Side-chain swaps in a minibinder against a Nitrogeniibacter DUF4398 protein

A helix that mixes charged and greasy side chains poses a double problem for a binder, which must cover the nonpolar surface while compensating any charge it removes from water. The site considered here, on a DUF4398 domain-containing protein from Nitrogeniibacter, was of this kind, with arginines and glutamates interspersed among aliphatic residues and a methionine. Structures and outcomes alike were computed rather than measured, each effect reflecting a predictive model's assessment of the interface.

Target sequence: MAFPLRSLCLTTCLAASFGTLAQQDSSAELRAQAKAIRDAAEATYRQTSYHCYDKFLVNACLEDAKLVHINQVKEARRLEARANRIDRGKRIKAMEARLRKVENRPEAATVTPVASPTTPAPRPADTEQ

Starting minibinder, 83 residues: SPAPSFEEFLRFIAYLYHRYGDDEEMMAKHLTAFLRGQNIEDAVIDAMVQYMLENVRAGPMDDQNIRDMAEDLYRVMMRYRRQ

Folding the sequences together gives this model.
Amino acid sequence: MAFPLRSLCLTTCLAASFGTLAQQDSSAELRAQAKAIRDAAEATYRQTSYHCYDKFLVNACLEDAKLVHINQVKEARRLEARANRIDRGKRIKAMEARLRKVENRPEAATVTPVASPTTPAPRPADTEQ
Amino acid sequence: SPAPSFEEFLRFIAYLYHRYGDDEEMMAKHLTAFLRGQNIEDAVIDAMVQYMLENVRAGPMDDQNIRDMAEDLYRVMMRYRRQ
Repeated sequence: MAFPLRSLCLTTCLAASFGTLAQQDSSAELRAQAKAIRDAAEATYRQTSYHCYDKFLVNACLEDAKLVHINQVKEARRLEARANRIDRGKRIKAMEARLRKVENRPEAATVTPVASPTTPAPRPADTEQ
Repeated sequence: SPAPSFEEFLRFIAYLYHRYGDDEEMMAKHLTAFLRGQNIEDAVIDAMVQYMLENVRAGPMDDQNIRDMAEDLYRVMMRYRRQ
């Protein structure tokens, strides 16, 4: 009779945790992600550039490190721009809410937007004349 | 005075951002003076100035972000402008 030793299987629980991704990142998450990318890019660039002097082709090594750094900074900028678009959407809604308060005041008759179909607006088609 | 074109207005907004982006009081002062010249009521101006300041406080803006903000401000200016 062999003594069965229980083999511990620990591989299953972590996979379930990693399978759930957020559907939508907040602007704060995007900015934190961009900061993490910038910080890692700076550290990597410094370390890679330092080690280039141990290579046979030092100048090619340094040029490659610079190109990688530029591309990482571009990625961080793309995330920041996306965060700005999200936050701009919120700020537009806030501005529109303030304007609705102006229109709903007892004095709104002096501020009510005027749209006149008989008066040409500055639109692309109107500017051709 | 006639309303500026969008491109003239964009140039003005970009100028305010680049010149006064670190000086909210001066940026608000210049935008307010311009919008008063367009016959826009002060309560509307305050909403527009607040919008610009909120965009600037959110962080650095690239050229497309500045253009988008200028488009939003231009639409409101043209909507509320009294002639």

The starting design laid its third and fourth helices against the target. Binder V44, A47, Y51, V76 and Y80 covered the nonpolar stretch formed by target I92, M95 and L99, while binder E41, E54 and D72 paired with target R105, R98 and R88, respectively. Each variant was made from, and compared with, the best design up to that point, termed the parent sequence. All swaps were in the binder.

(1) R67->K left predicted binding essentially unchanged. Neither side chain made steady contact with the target from this position in helix 4, and the swap conserved the positive charge. Although the pose shifted, the parent sequence was retained.

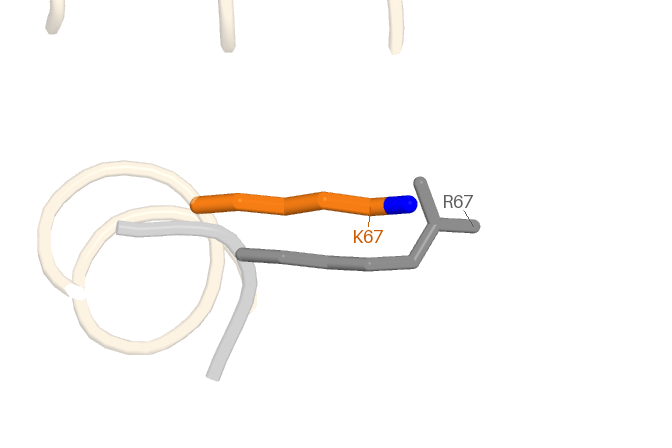
R67->K, with no target residue near enough to draw; in the close-ups, old side chains are gray, new ones orange and target residues blue. The close-ups each come from a single predicted structure, whose polar contacts are dashed; the text counts only contacts that most of the models share.

(2) D46->E and A47->V, made together in helix 3, were predicted to boost binding. Position 46 had no steady target contact with either acid. A47 had rested against target R98 and L99, and valine kept these neighbours while also reaching M95. Fuller nonpolar packing was the likelier explanation, although neither swap was tested alone. Both entered the parent sequence.

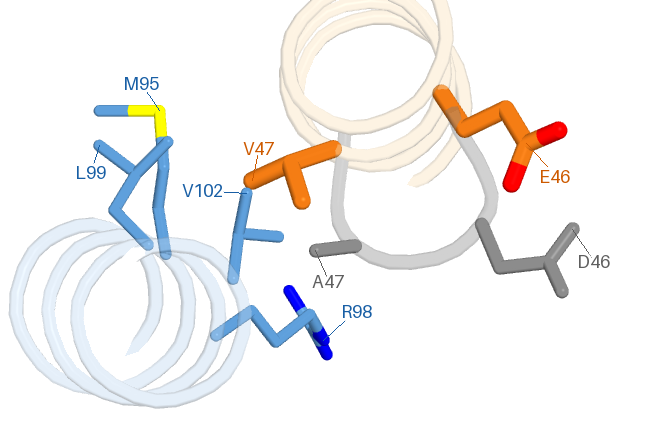
D46->E and A47->V, shown with target M95, R98, L99 and V102.

(3) V47->M with D72->E was predicted to impair binding severely. Methionine still lay against target R98 and L99 but lost M95. In helix 4, D72 had formed a salt bridge with target R88 and touched I92; glutamate touched I92 and M95, but gave up the bridge and came close to the like-charged E96. Poorer packing and charge repulsion could each have contributed, and the pair was discarded.

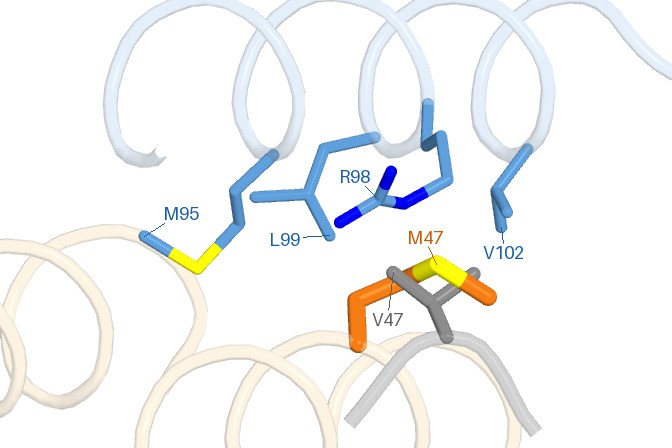
V47->M beside target M95, R98, L99 and V102.

(4) N55->E, in helix 3, made no appreciable difference in silico. The asparagine's hydrogen bond to target R91 became a salt bridge, with packing preserved, while binder D68 exchanged its packing against target R88 for a backbone hydrogen bond. One polar interaction apparently substituted for another, and N55 stayed.

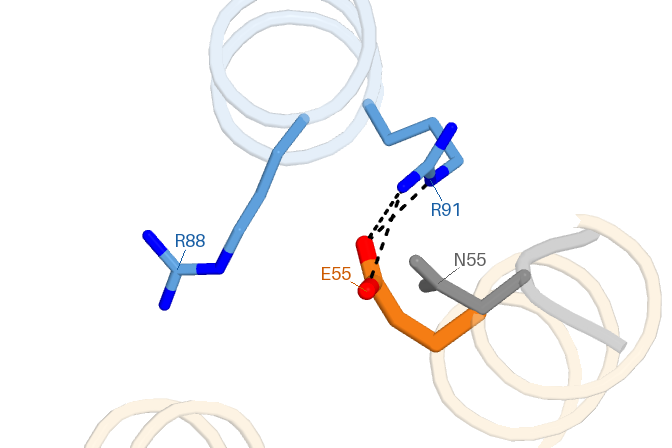
N55->E with target R88 and R91.

(5) A43->M had a neutral predicted effect. Alanine in helix 3 touched target V102, and methionine extended that contact to R105. Extra surface at this edge of the site seemed to be worth little, and the swap was not kept.

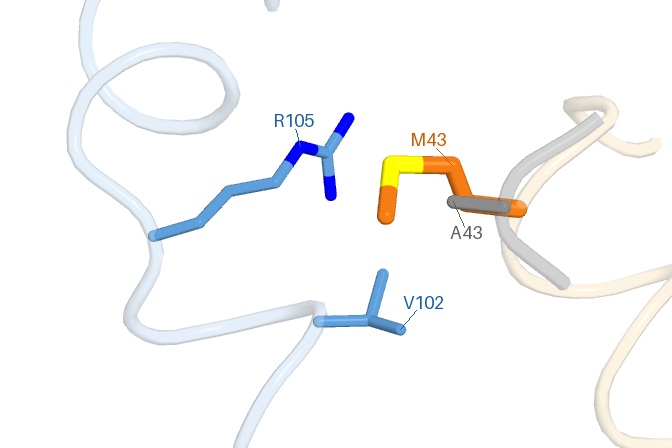
A43->M next to target V102 and R105.

(6) The variant combining A43->Y and R79->Y underperformed in silico. Tyrosine at 43 touched only target V102, as alanine had. R79, in helix 4, had formed a salt bridge with target E96 in the parent sequence, whereas its replacement lay against V114, beyond the target helix, in a shifted pose. Loss of the charge pair was a plausible cause, but the swaps were not separated. Both were dropped.

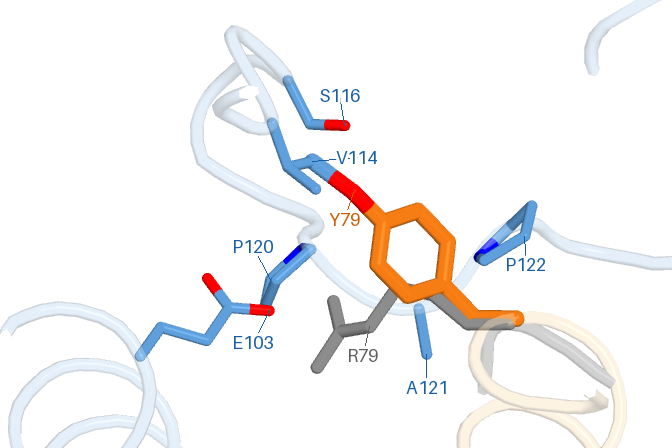
R79->Y with target E103, V114, S116 and P120 to P122, the old binder overlaid on the new pose.

(7) A58->W neither raised nor lowered predicted binding. Alanine in helix 3 had only grazed target R91, whereas tryptophan lay against both D87 and R91. The contacts did not explain why this added coverage brought no benefit, and alanine remained.

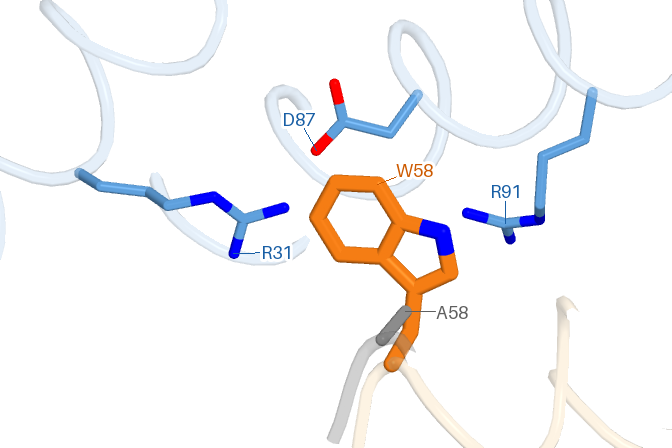
A58->W among target R31, D87 and R91.

(8) D68->E performed on a par with the parent sequence in silico. Aspartate in helix 4 had packed against target R88, which the longer glutamate scarcely reached. That packing appeared to matter little in this background, and the swap was set aside.

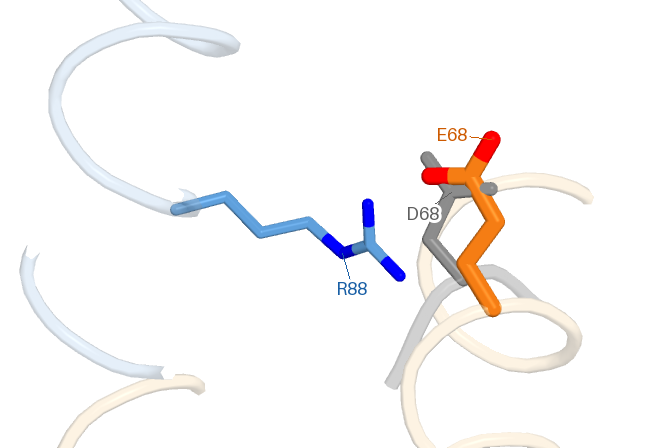
D68->E alongside target R88.

(9) A58->L also left the prediction where it stood. Leucine met target N84 and R91. Elsewhere, binder D62 gained packing on target A81 and a salt bridge with R85, and binder N65 hydrogen-bonded to the backbone of A81. As with tryptophan, a broader footprint at this end did not translate into an advantage, so the parent sequence stood.

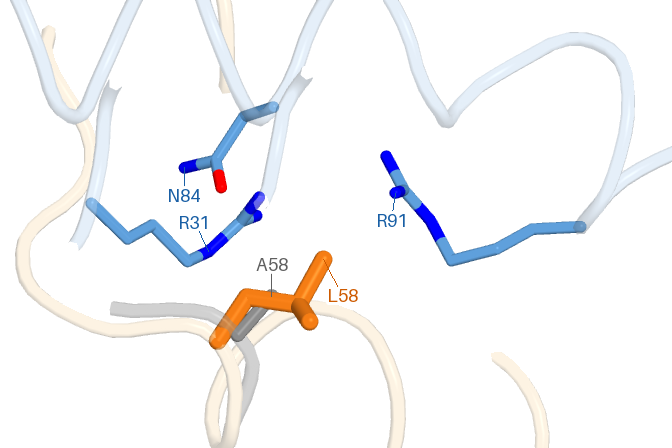
A58->L with target R31, N84 and R91, the old binder overlaid on the new pose.

(10) R67->K, now tested on the parent sequence containing E46 and V47, was again neutral in silico. Neither residue engaged the target steadily, and arginine was kept.

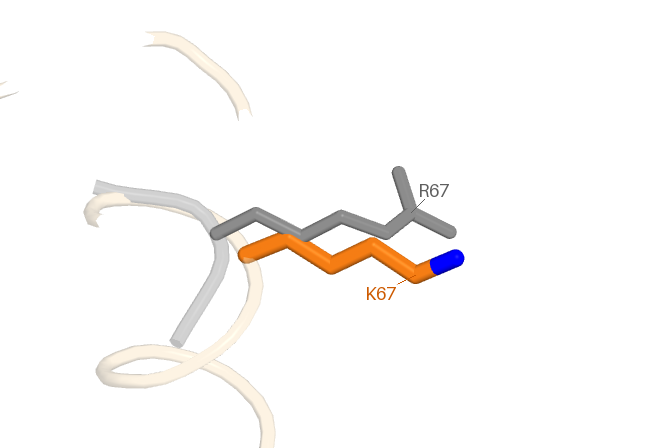
R67->K, with no target residue within drawing distance.

(11) N55->W was predicted to improve binding. Tryptophan gave up the hydrogen bond to target R91 but packed against both R88 and R91. Binder D68 and E71 gained salt bridges with R88, while binder Q50 lost its packing against target R98. An indole ring offers a broad face to arginine side chains, and it may have helped position R88 among the binder's acids. Since glutamate had been neutral here, surface and shape seemed more useful than added charge. W55 was carried forward.

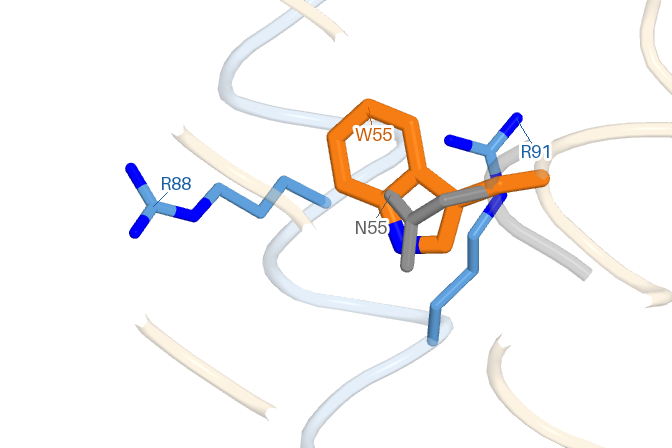
N55->W with target R88 and R91.

(12) V47->W was predicted to diminish binding sharply. Valine had nestled against target M95, R98 and L99, but with tryptophan the complex could not be modelled with confidence, so no new contacts could be assigned. The ring was probably too large for the space between the helices, and valine was retained.

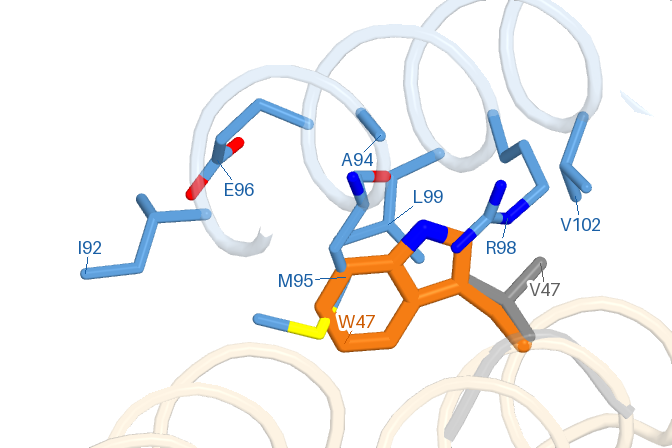
V47->W overlaid on the earlier design's pose, with target I92, A94, M95, E96, R98, L99 and V102.

(13) E54->A had no clear effect on predicted binding. It removed a salt bridge between helix 3 and target R98, leaving an alanine that touched R91. The bridge appeared dispensable, perhaps because exposed charges are already well solvated. With nothing gained, E54 stayed.

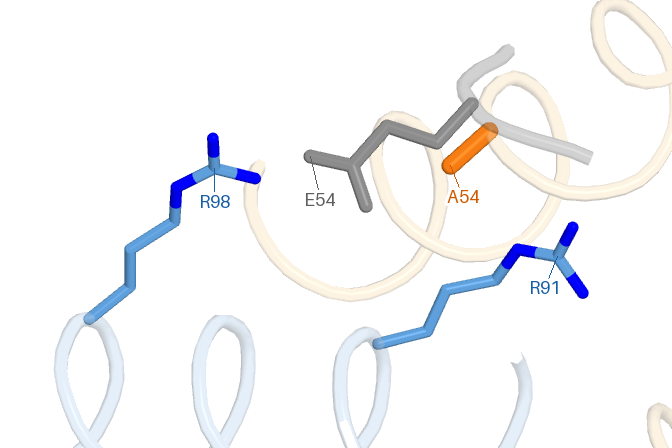
E54->A near target R91 and R98.

(14) Q50->E matched the parent sequence in silico. Glutamine in helix 3 had only brushed target R98, while glutamate packed against it and formed a salt bridge. Thus neither removing nor adding a bridge to R98 moved the prediction appreciably. The swap was not adopted.

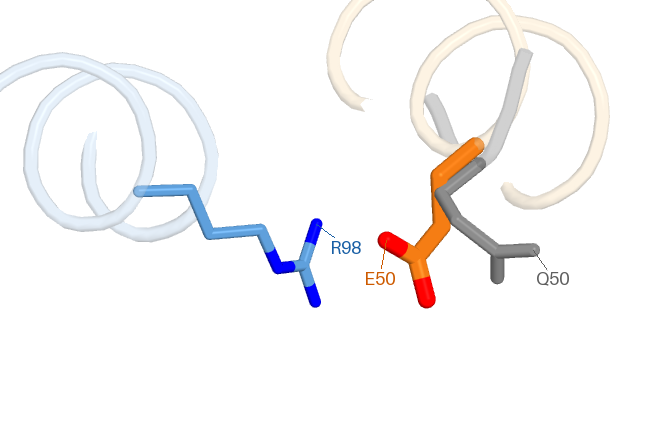
Q50->E beside target R98.

(15) R82->N left predicted binding unaltered. This loop position near the binder's C terminus had no steady target contact before or after losing its charge, and the parent sequence was kept.

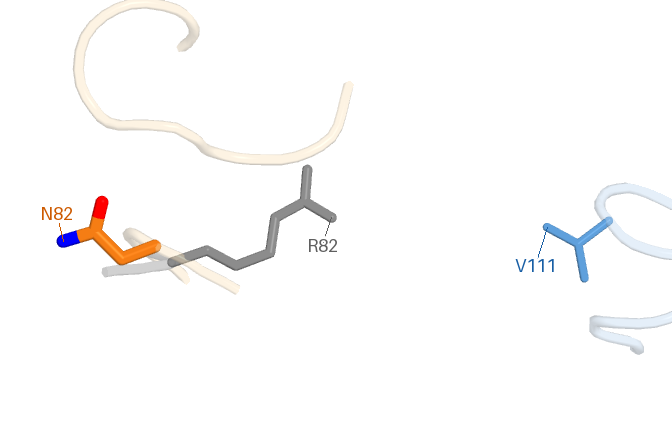
R82->N with target V111.

(16) R82->K was likewise neutral in the prediction. Lysine preserved the charge but, like arginine, found no lasting partner on the target, and it was not carried forward.

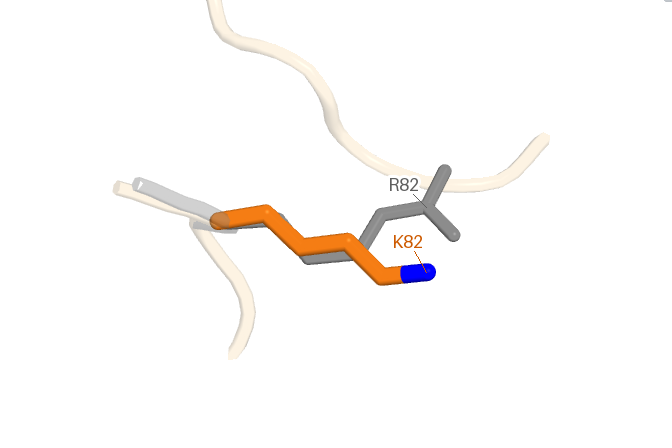
R82->K, the old binder overlaid on the new pose, with no target residue close enough to draw.

(17) D72->E, on its own, was predicted to impair binding. Glutamate kept the contact with target I92 but lost the salt bridge to R88. The charge was the same, so the extra methylene presumably misplaced the carboxylate. This suggested that the swap had contributed to the loss in variant 3, though the parent sequences differed. D72 was retained.

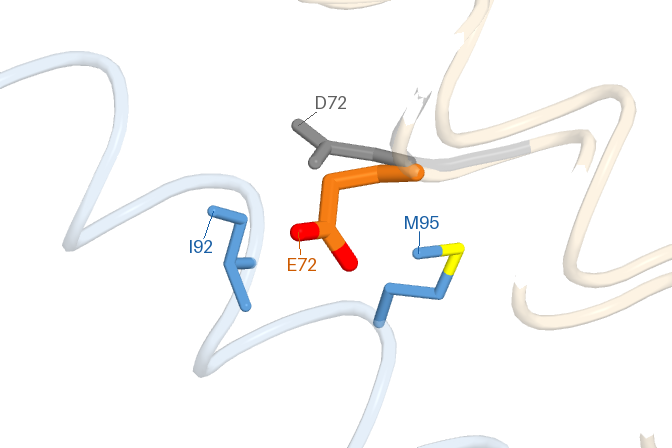
D72->E with target I92 and M95, the old binder overlaid on the new pose.

(18) The N65->L variant outperformed the parent sequence in silico. N65, in helix 4, had hydrogen-bonded to target N84 in the starting design but by now made only marginal contact with it. Leucine packed against N84, probably offering useful surface in place of an underused amide; its greater helix propensity may also have helped. L65 joined the parent sequence.

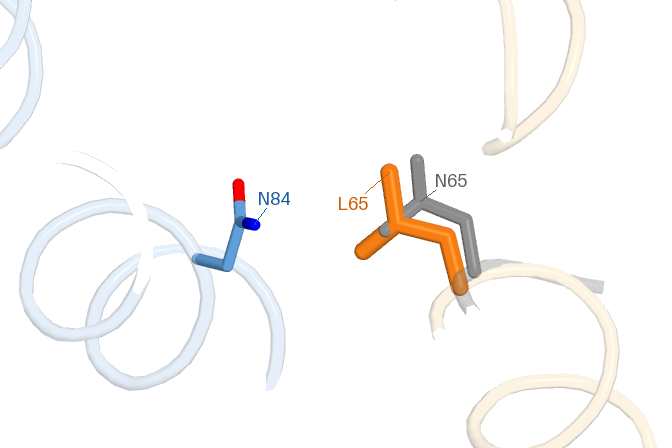
N65->L against target N84.

(19) E41->L with Y51->N produced no clear change in predicted binding. In the loop, leucine lost the salt bridge to target R105 and found no steady contact. In helix 3, Y51 had covered target R91, I92 and M95, whereas asparagine touched only M95. The pose shifted, and binder R75 no longer sat close to the like-charged target R88. Relief of that repulsion may have offset the losses, but the contacts did not settle the matter. Neither swap was kept.

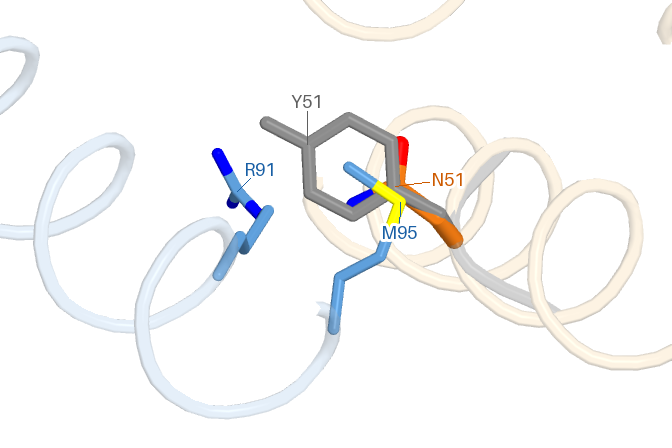
Y51->N with target R91 and M95, the old binder overlaid on the new pose.

The best design overall was variant 18, carrying D46->E, A47->V, N55->W and N65->L. It far outperformed the starting design in silico, and its interface was modelled with confidence.

Final sequence: SPAPSFEEFLRFIAYLYHRYGDDEEMMAKHLTAFLRGQNIEDAVIEVMVQYMLEWVRAGPMDDQLIRDMAEDLYRVMMRYRRQ

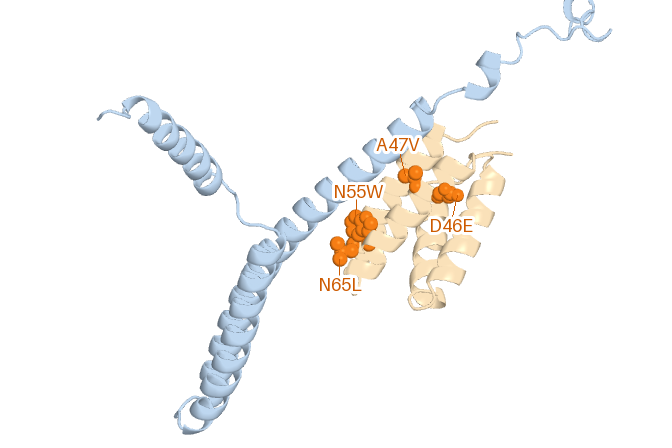
The final complex, with the target pale blue, the binder pale orange and side chains that differ from the start as orange spheres.

Taken together, the predictions favored compact nonpolar packing against target M95 and L99, with valine at binder position 47. Binder V44, V76 and Y80 completed this patch, though they were never varied, and Y51 adjoined it but could be replaced in one paired swap. Further along, the predictions favored tryptophan at 55 against target R88 and R91, leucine at 65 against target N84, and a short aspartate at 72, which paired with R88 alongside binder D68 and E71. Keeping binder R79 opposite target E96 appeared prudent, on the evidence of a double swap only.

The changes to avoid were tryptophan at 47, glutamate at 72 and, less certainly, methionine at 47 and the tyrosine pair at 43 and 79. Extra bulk at 58, methionine at 43, another salt bridge to target R98 and swaps at 67 or 82 offered no predicted advantage. Well-fitted side chains at a few positions appeared to count for more than simply enlarging the interface.